# Shaping a minibinder against a DUF3343 protein

A tyrosine stands out on one helix of the target, offering a binder both an aromatic ring and a hydroxyl group. It belongs to a site of helices, strands and loops on a DUF3343 domain-containing protein from a Clostridiaceae bacterium. The binder is a helical miniprotein of 75 residues. All structures here are computer models, and all effects on binding are predicted from them rather than measured.

Target sequence: MEQQPEKKVNYVFLPDTASVMALYEVVHGASIRCTIAPTPREADHCCGVCLIFEDDTMQNKIRELAEAHAIPIDAFWSQSDRNDPERYRFC

Starting binder: SSARAIRIFREKYEILKKEGMSKEEAKRLVKAAGNRDALEREFENLTPDKRDFLALAKILIEEGKLPEEVIKLLN

Folding the sequences together gives this model.
């Protein structure tokens, strides 16, 4: 099996689609790469979509942007959090 | 939020259309957005802009639009 270097994926879970879309636009407006993604089944989260981003160093800035725009964030997950979902439950 | 979702969805479609995405592929992705397993399979193989397009179609369907109504947004 061919294996490329695995890039870490970080997740932002938000309570509803309106919050997902609002944060997506704010983060993109700040030139931080993110995409909208289906929520991992392991998260068992009420909102079926989330944001993902690869650059770990951007998490604090994303949090700050959300706070500045009054956008609620439920949680941040790293790849290791996805591998051990019992640590976090939402909704 | 429906108006915001439609605006972003159409903006992504216009970008992807300029990059060569056919209306046929757009319709296929919208239909996939209505089925969790299909969406997840498509997502893994898509570019970032197509991922956003697929996810926005999912958002519109979750907000109550039928897939054919979302397809009408492609004109």
């Amino acid at each position: 099996m061919e294996q490329q270097p695995e890039k870490k994926v970080n997740y932002v879970f938000l309570p509803d689609t309106a919050s997902v879309m609002a944060l997506y636009e704010v983060v993109h407006g700040a030139s931080i790469r993110c995409t909208i993604a289906p929520t991992p089944r392991e998260a068992d989260h009420c909102c079926g979509v989330c944001l993902i981003f690869e650059d770990d160093t951007m998490q604090n800035k994303i949090r700050e942007l959300a706070e500045a725009h009054a956008i609620p964030i439920d949680a941040f997950w790293s790849q290791s959090d996805r591998n051990d979902p019992e640590r976090y439950r939402f909704c | 939020s429906s108006a915001r979702a439609i605006r972003i969805f159409r903006e992504k479609y216009e970008i992807l259309k300029k990059e060569g995405m056919s209306k046929e592929e757009a319709k296929r992705l919208v239909k996939a957005a209505g089925n969790r397993d299909a969406l997840e399979r498509e997502f893994e193989n898509l570019t970032p802009d197509k991922r956003d397009f697929l996810a926005l179609a999912k958002i519109l369907i979750e907000e109550g639009k039928l897939p054919e109504e979302v397809i009408k947004l492609l004109n």

Every substitution is made in the binder. Each design is built from the best design so far and compared with it, beginning with the starting sequence.

## Design 1

What happens with glutamate in place of Asp52, on the binder's fourth helix? Predicted affinity decreases.

Asp52 hydrogen-bonds to the target's Tyr24 and Ile36 backbone, and rests against Tyr24 and Thr35. Glutamate keeps the other contacts but loses the backbone bond. The charge is unchanged, so the likely problem is length: the shorter aspartate can serve both partners at once.

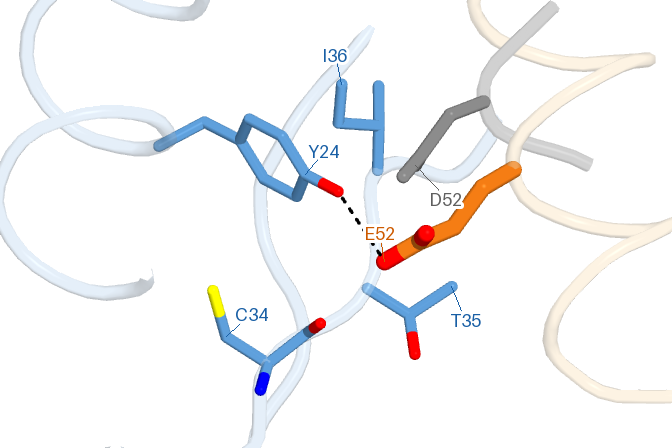
Glutamate in place of Asp52 near target Tyr24, Thr35 and Ile36, with the old side chain gray, the new one orange and target residues blue. In every panel, a dashed line is a polar contact in that particular model; the discussion ignores those that don't recur across predictions.

## Design 2

How does glutamine in place of Glu40, on the third helix, fare? The substitution is predicted to be harmful.

Glu40 forms a salt bridge with the target's Arg41. Glutamine, similar in size but neutral, only grazes target Pro38, and the binder's Asp37 loses its own bridge to Arg41. A new contact between binder Arg51 and target Thr35 does not compensate. Negative charge appears to matter here.

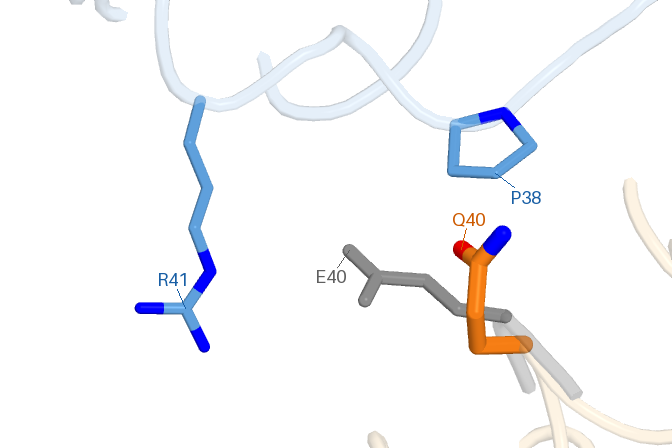
Glutamine in place of Glu40, with target Pro38 and Arg41.

## Design 3

What follows from isoleucine in place of Ser1, asparagine in place of Ile8, glutamate in place of Lys12 and glutamine in place of Lys58? The modelled interface deteriorates sharply.

At the binder's tip, position 1 leaves target Ala18. On the first helix, polar Asn8 only brushes target Met21 and Glu25, where isoleucine lay against them, and Glu12 lacks lysine's hydrogen bond to target Tyr24. On the fourth helix, Gln58 stays against target Val49 and bonds to the Gly48 backbone. The losses suggest a loosened first helix, though no single substitution can be blamed.

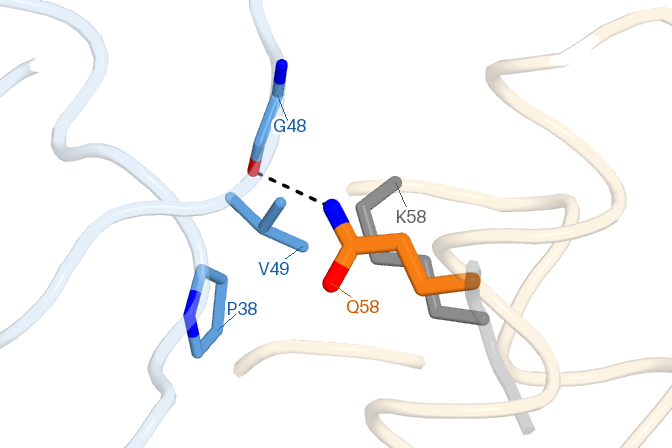
Glutamine in place of Lys58, with target Pro38, Gly48 and Val49.

## Design 4

What is the effect of methionine in place of Lys12, glutamate in place of Lys31, tryptophan in place of Phe43 and arginine in place of Asp52? Predicted affinity decreases greatly.

Met12 cannot replace lysine's bond to target Tyr24. Long, positive Arg52 scarcely reaches that tyrosine and loses both of aspartate's hydrogen bonds. On the third helix, Trp43 keeps phenylalanine's contacts with target Ala37 and Pro38 but misses the target's Ile52. Position 31, on the second helix, has no steady contact either way. The lost hydrogen bonds are a plausible cause, and tryptophan cannot be judged separately.

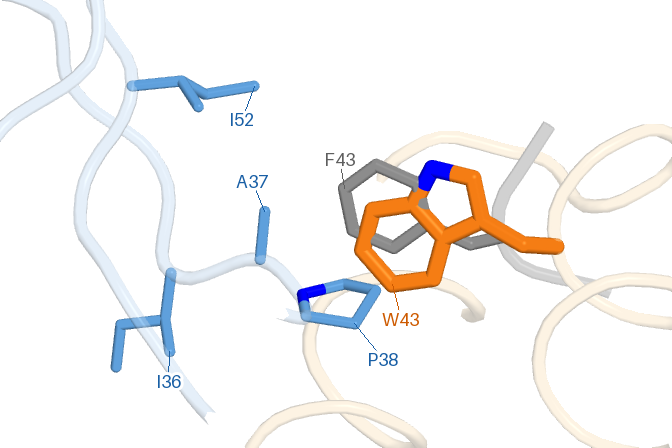
Tryptophan in place of Phe43, with target Ile36, Ala37, Pro38 and Ile52.

## Design 5

How does the binder respond to glycine in place of Ser1, tyrosine in place of Lys12, aspartate in place of Glu40 and valine in place of Phe43? The combination is predicted to be very harmful.

No reliable binding arrangement emerges, so only the old contacts offer clues. Valine is much smaller than the ring that covers target Ala37, Pro38 and Ile52, and aspartate has less reach toward target Arg41. Either could contribute, as could the other two substitutions.

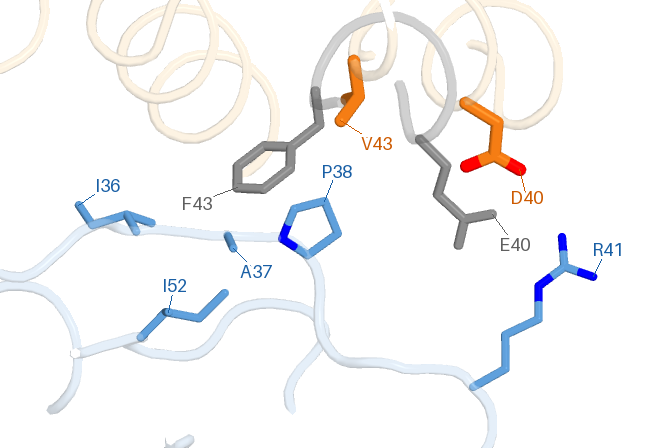
Valine in place of Phe43 and aspartate in place of Glu40, with target Ala37, Pro38, Arg41 and Ile52.

## Design 6

What about phenylalanine in place of Arg4, on the first helix? The modelled interface deteriorates.

Arginine lies against the target's Met21 and Ala22 while forming a salt bridge with Glu25. Phenylalanine keeps only the Met21 contact. This spot seems to suit a side chain that combines a greasy stem with a charged tip.

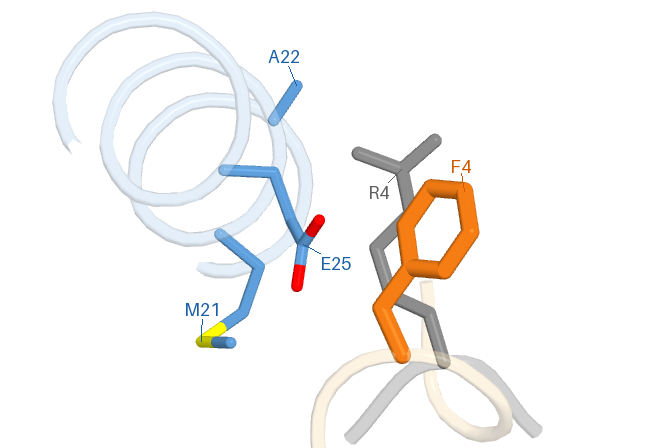
Phenylalanine in place of Arg4, with target Met21, Ala22 and Glu25.

## Design 7

What comes of phenylalanine in place of Ser1, asparagine in place of Arg4, methionine in place of Glu40 and glutamine in place of Leu56? A large decrease in affinity is predicted.

The model cannot place this binder with confidence. The substitutions remove charges that pair with target Glu25 and Arg41, and put a polar group where Leu56, on the fourth helix, meets target Met21 and Ile36. Several anchors probably weaken together.

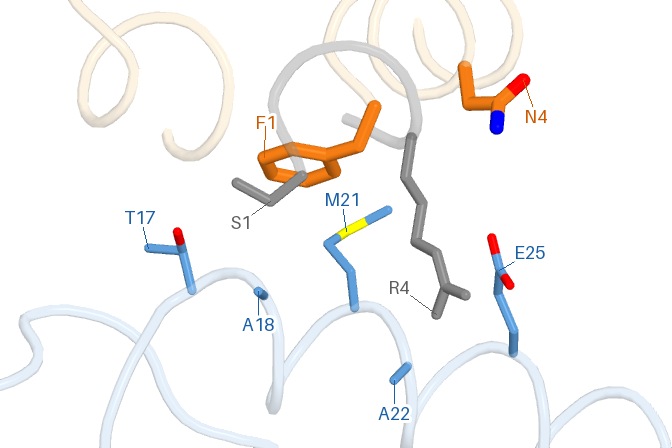
Asparagine in place of Arg4 and phenylalanine in place of Ser1, with target Ala18, Met21, Ala22 and Glu25.

## Design 8

How does a design fare with lysine in place of Arg4, tyrosine in place of Leu39, asparagine in place of Arg51 and arginine in place of Glu62? It is predicted to be much the worse for them, and its placement on the target is uncertain.

Lysine keeps the charge facing target Glu25 but lacks arginine's broad hydrogen-bonding tip. Tyrosine adds bulk where Leu39, on the third helix, touches target Pro38. Arg51 and Glu62, on the fourth helix, only skim the target beforehand. The old contacts do not single out a cause.

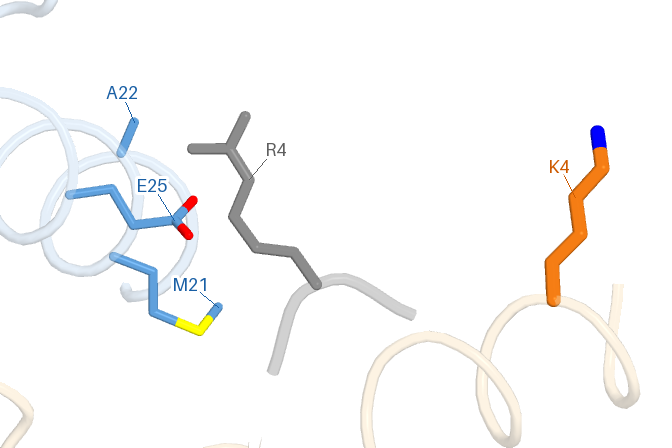
Lysine in place of Arg4, laid onto the earlier design's pose, with target Met21, Ala22 and Glu25.

## Design 9

What does leucine in place of Ile8, on the first helix, do? Predicted affinity increases, and this becomes the best design so far.

Both side chains lie against target Met21 and Glu25, so the contacts do not explain the gain. Leucine branches farther from the backbone and generally favors helices more, which may improve the fit. Leu8 is carried forward.

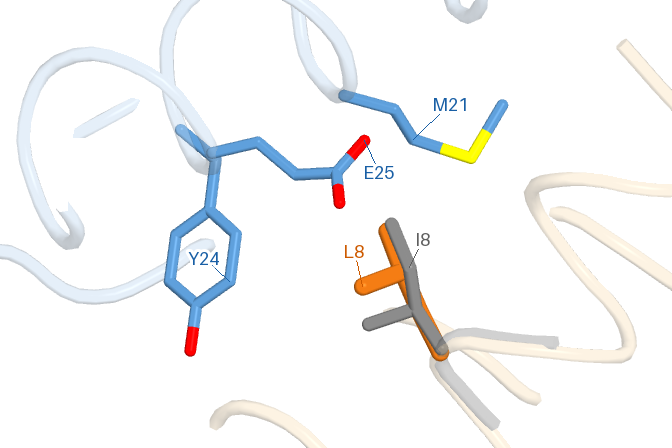
Leucine in place of Ile8, with target Met21, Tyr24 and Glu25.

## Design 10

What results from tryptophan in place of Phe43, methionine in place of Ala55, tyrosine in place of Lys58 and glutamate in place of Lys72? The modelled interface improves, and all four are carried forward in the new best design so far.

Trp43 keeps the contacts with target Ala37, Pro38 and Ile52 and adds a hydrogen bond to the Ile36 backbone, which phenylalanine's ring cannot donate. On the fourth helix, Ala55 touches only target Ile36, whereas methionine also reaches Ala37, Pro38 and Val49. Tyr58 keeps target Val49 but leaves Gly48, and position 72, on the fifth helix, has no steady contact.

The binder's Arg36 also moves off the like-charged target Arg41 and bonds to the backbone of target Thr39 and Gly48. Fuller packing and new backbone bonds probably explain the gain, but the credit belongs to the group. Trp43 also appears in design 4, without its hydrogen bond, so its surroundings seem to matter.

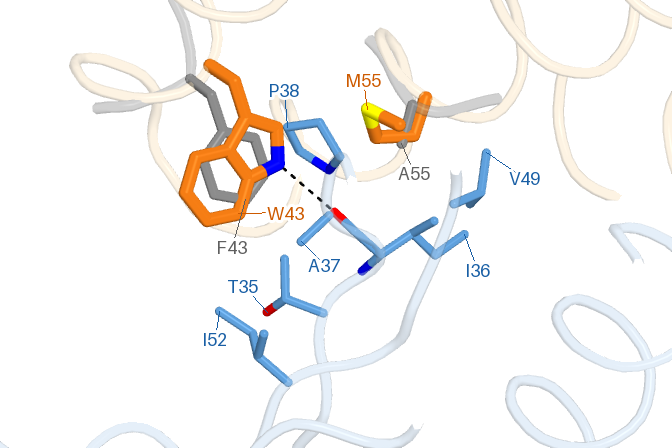
Tryptophan in place of Phe43 and methionine in place of Ala55, with target Ile36, Ala37, Pro38, Val49 and Ile52.

## Design 11

What happens with glycine in place of Lys12, phenylalanine in place of Glu40, glutamine in place of Arg51 and tyrosine in place of Leu56? Predicted affinity decreases steeply.

Phe40 touches target Pro38 and Arg41 but cannot form a salt bridge. Gln51 slips from target Thr35, and Tyr56 loses leucine's packing on target Met21 and Ile36. The target's Tyr24 loses its bonds to binder positions 12 and 52. Larger rings do not appear to make up for these losses.

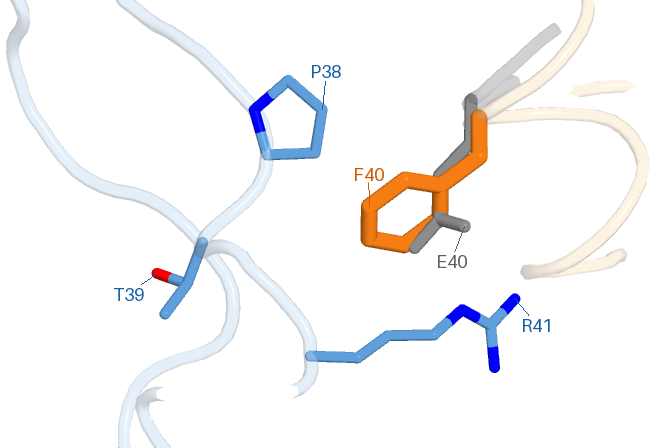
Phenylalanine in place of Glu40, with target Pro38, Thr39 and Arg41.

## Design 12

What is the result of leucine in place of Arg7, arginine in place of Lys12, glutamine in place of Trp43 and alanine in place of Leu56? The modelled interface deteriorates severely.

Arg12 preserves the bond to target Tyr24, but Leu7, on the first helix, gives up a salt bridge to target Glu25. Gln43 retains only target Pro38, and Ala56 no longer reaches target Met21 or Ile36. The lost charge and hydrophobic bulk probably share the blame.

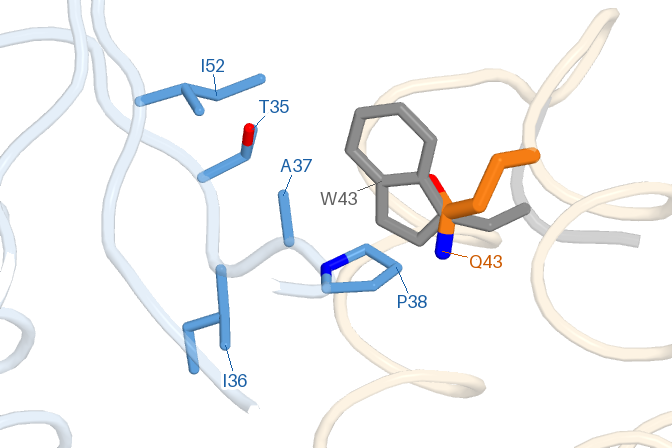
Glutamine in place of Trp43, with target Ile36, Ala37, Pro38 and Ile52.

## Design 13

How does the binder take glutamate in place of Lys23, arginine in place of Lys31, tyrosine in place of Trp43 and histidine in place of Asp49? The set is predicted to be harmless but brings no clear gain, so it is not kept.

Positions 23 and 31, on the second helix, and 49, on the fourth, make no steady contact before or after. Tyr43 loses target Ile52 but lies against Ile36, Ala37 and Pro38 and keeps the Ile36 backbone bond. Another aromatic hydrogen-bond donor can apparently stand in for tryptophan.

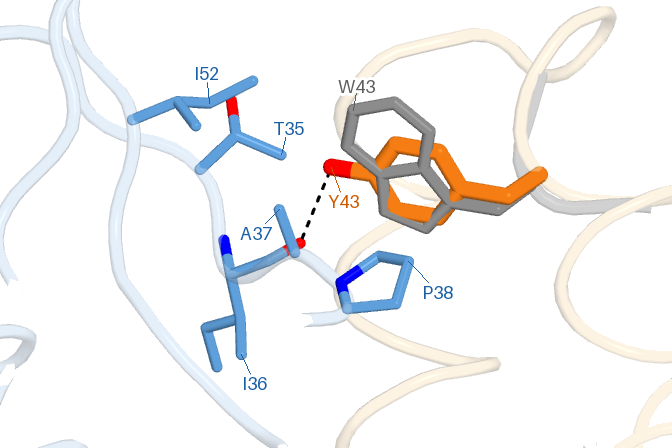
Tyrosine in place of Trp43, with target Ile36, Ala37, Pro38 and Ile52.

## Design 14

And arginine in place of Trp43, on its own? Predicted affinity decreases.

Arginine keeps the bond to the target's Ile36 backbone and the contacts with Ala37 and Pro38. It loses target Ile52, but so does tyrosine, so that alone is an unlikely explanation. The binder's Leu39 and Glu40 also leave target Pro38. An uncharged ring probably supports this hydrophobic patch better than a flexible, charged chain.

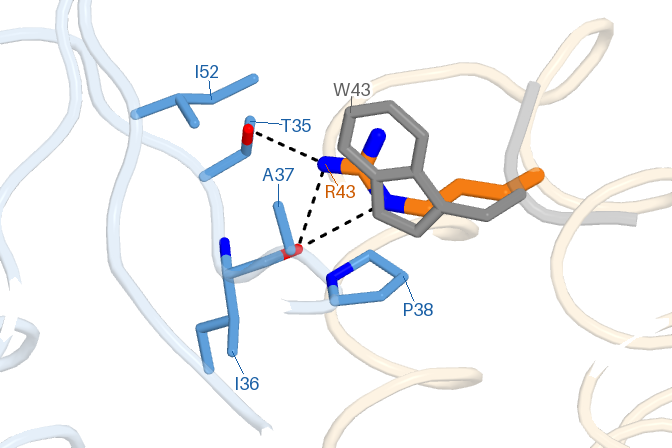
Arginine in place of Trp43, with target Ile36, Ala37, Pro38 and Ile52.

## Design 15

What follows from phenylalanine in place of Leu8, glutamate in place of Asp37, lysine in place of Glu40 and glutamate in place of Asp52? Together they are predicted to be very harmful.

Phe8 keeps leucine's contacts and adds target Tyr24. However, the third helix loses its salt bridges from positions 37 and 40 to target Arg41, which lysine would tend to repel. Glu52 again misses the target's Ile36 backbone, as now does binder Trp43. These losses echo designs 1 and 2, and leave phenylalanine's own effect unknown.

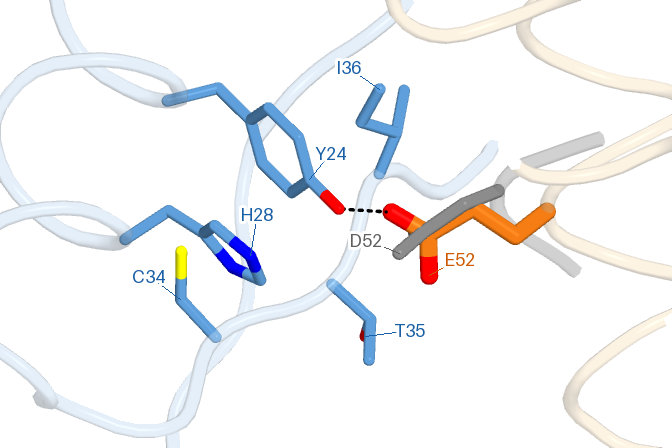
Glutamate in place of Asp52, with target Tyr24, Thr35 and Ile36.

## Design 16

What is the effect of glutamate in place of Lys18, on the first helix? Predicted affinity is essentially unchanged, and the substitution is not kept.

Neither side chain makes steady contact with the target, which probably explains why reversing the charge matters so little.

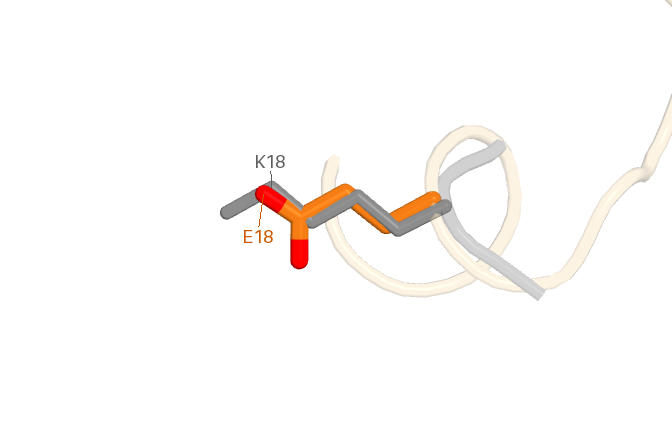
Glutamate in place of Lys18, with no target residue close enough to be drawn.

## What the target wants

Design 10 is the best overall. It carries Leu8, Trp43, Met55, Tyr58 and Glu72, its interface is modelled with confidence, and its predicted affinity is far above that of the starting binder.

Final binder: SSARAIRLFREKYEILKKEGMSKEEAKRLVKAAGNRDALEREWENLTPDKRDFLMLAYILIEEGKLPEEVIELLN

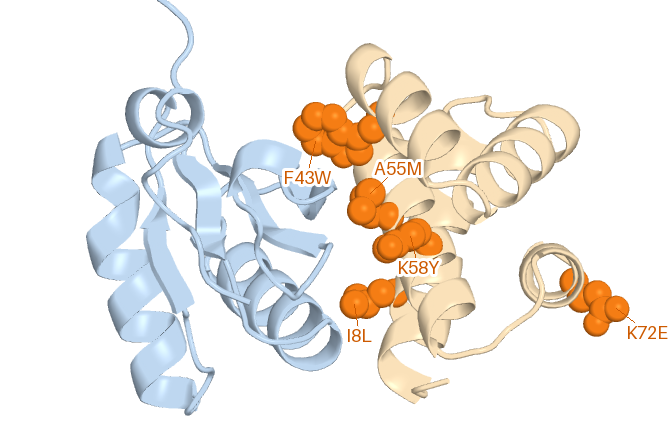
The final complex, with the target pale blue, the binder pale orange and the side chains that differ from the start as orange spheres.

The predictions favor a hydrophobic center, with binder Leu8, Leu56 and Ile59 against target Met21, and Met55 across target Ile36, Ala37, Pro38 and Val49. Binder position 43 does best with an aromatic hydrogen-bond donor, tryptophan or tyrosine, that reaches the target's Ile36 backbone.

Around this center, they favor matched polar partners. The binder's Arg4 and Arg7 face target Glu25, and its Asp37 and Glu40 face target Arg41. Binder Lys12 and the short Asp52 bond to target Tyr24, with Asp52 also holding the Ile36 backbone.

Judged by single substitutions, the things to avoid are lengthening Asp52, neutralizing Glu40, trading Arg4 for a hydrophobic ring and putting arginine at position 43. Replacing Leu56 also looks risky, though that evidence comes only from combinations. Binder positions away from the interface, such as 18, appear free to vary.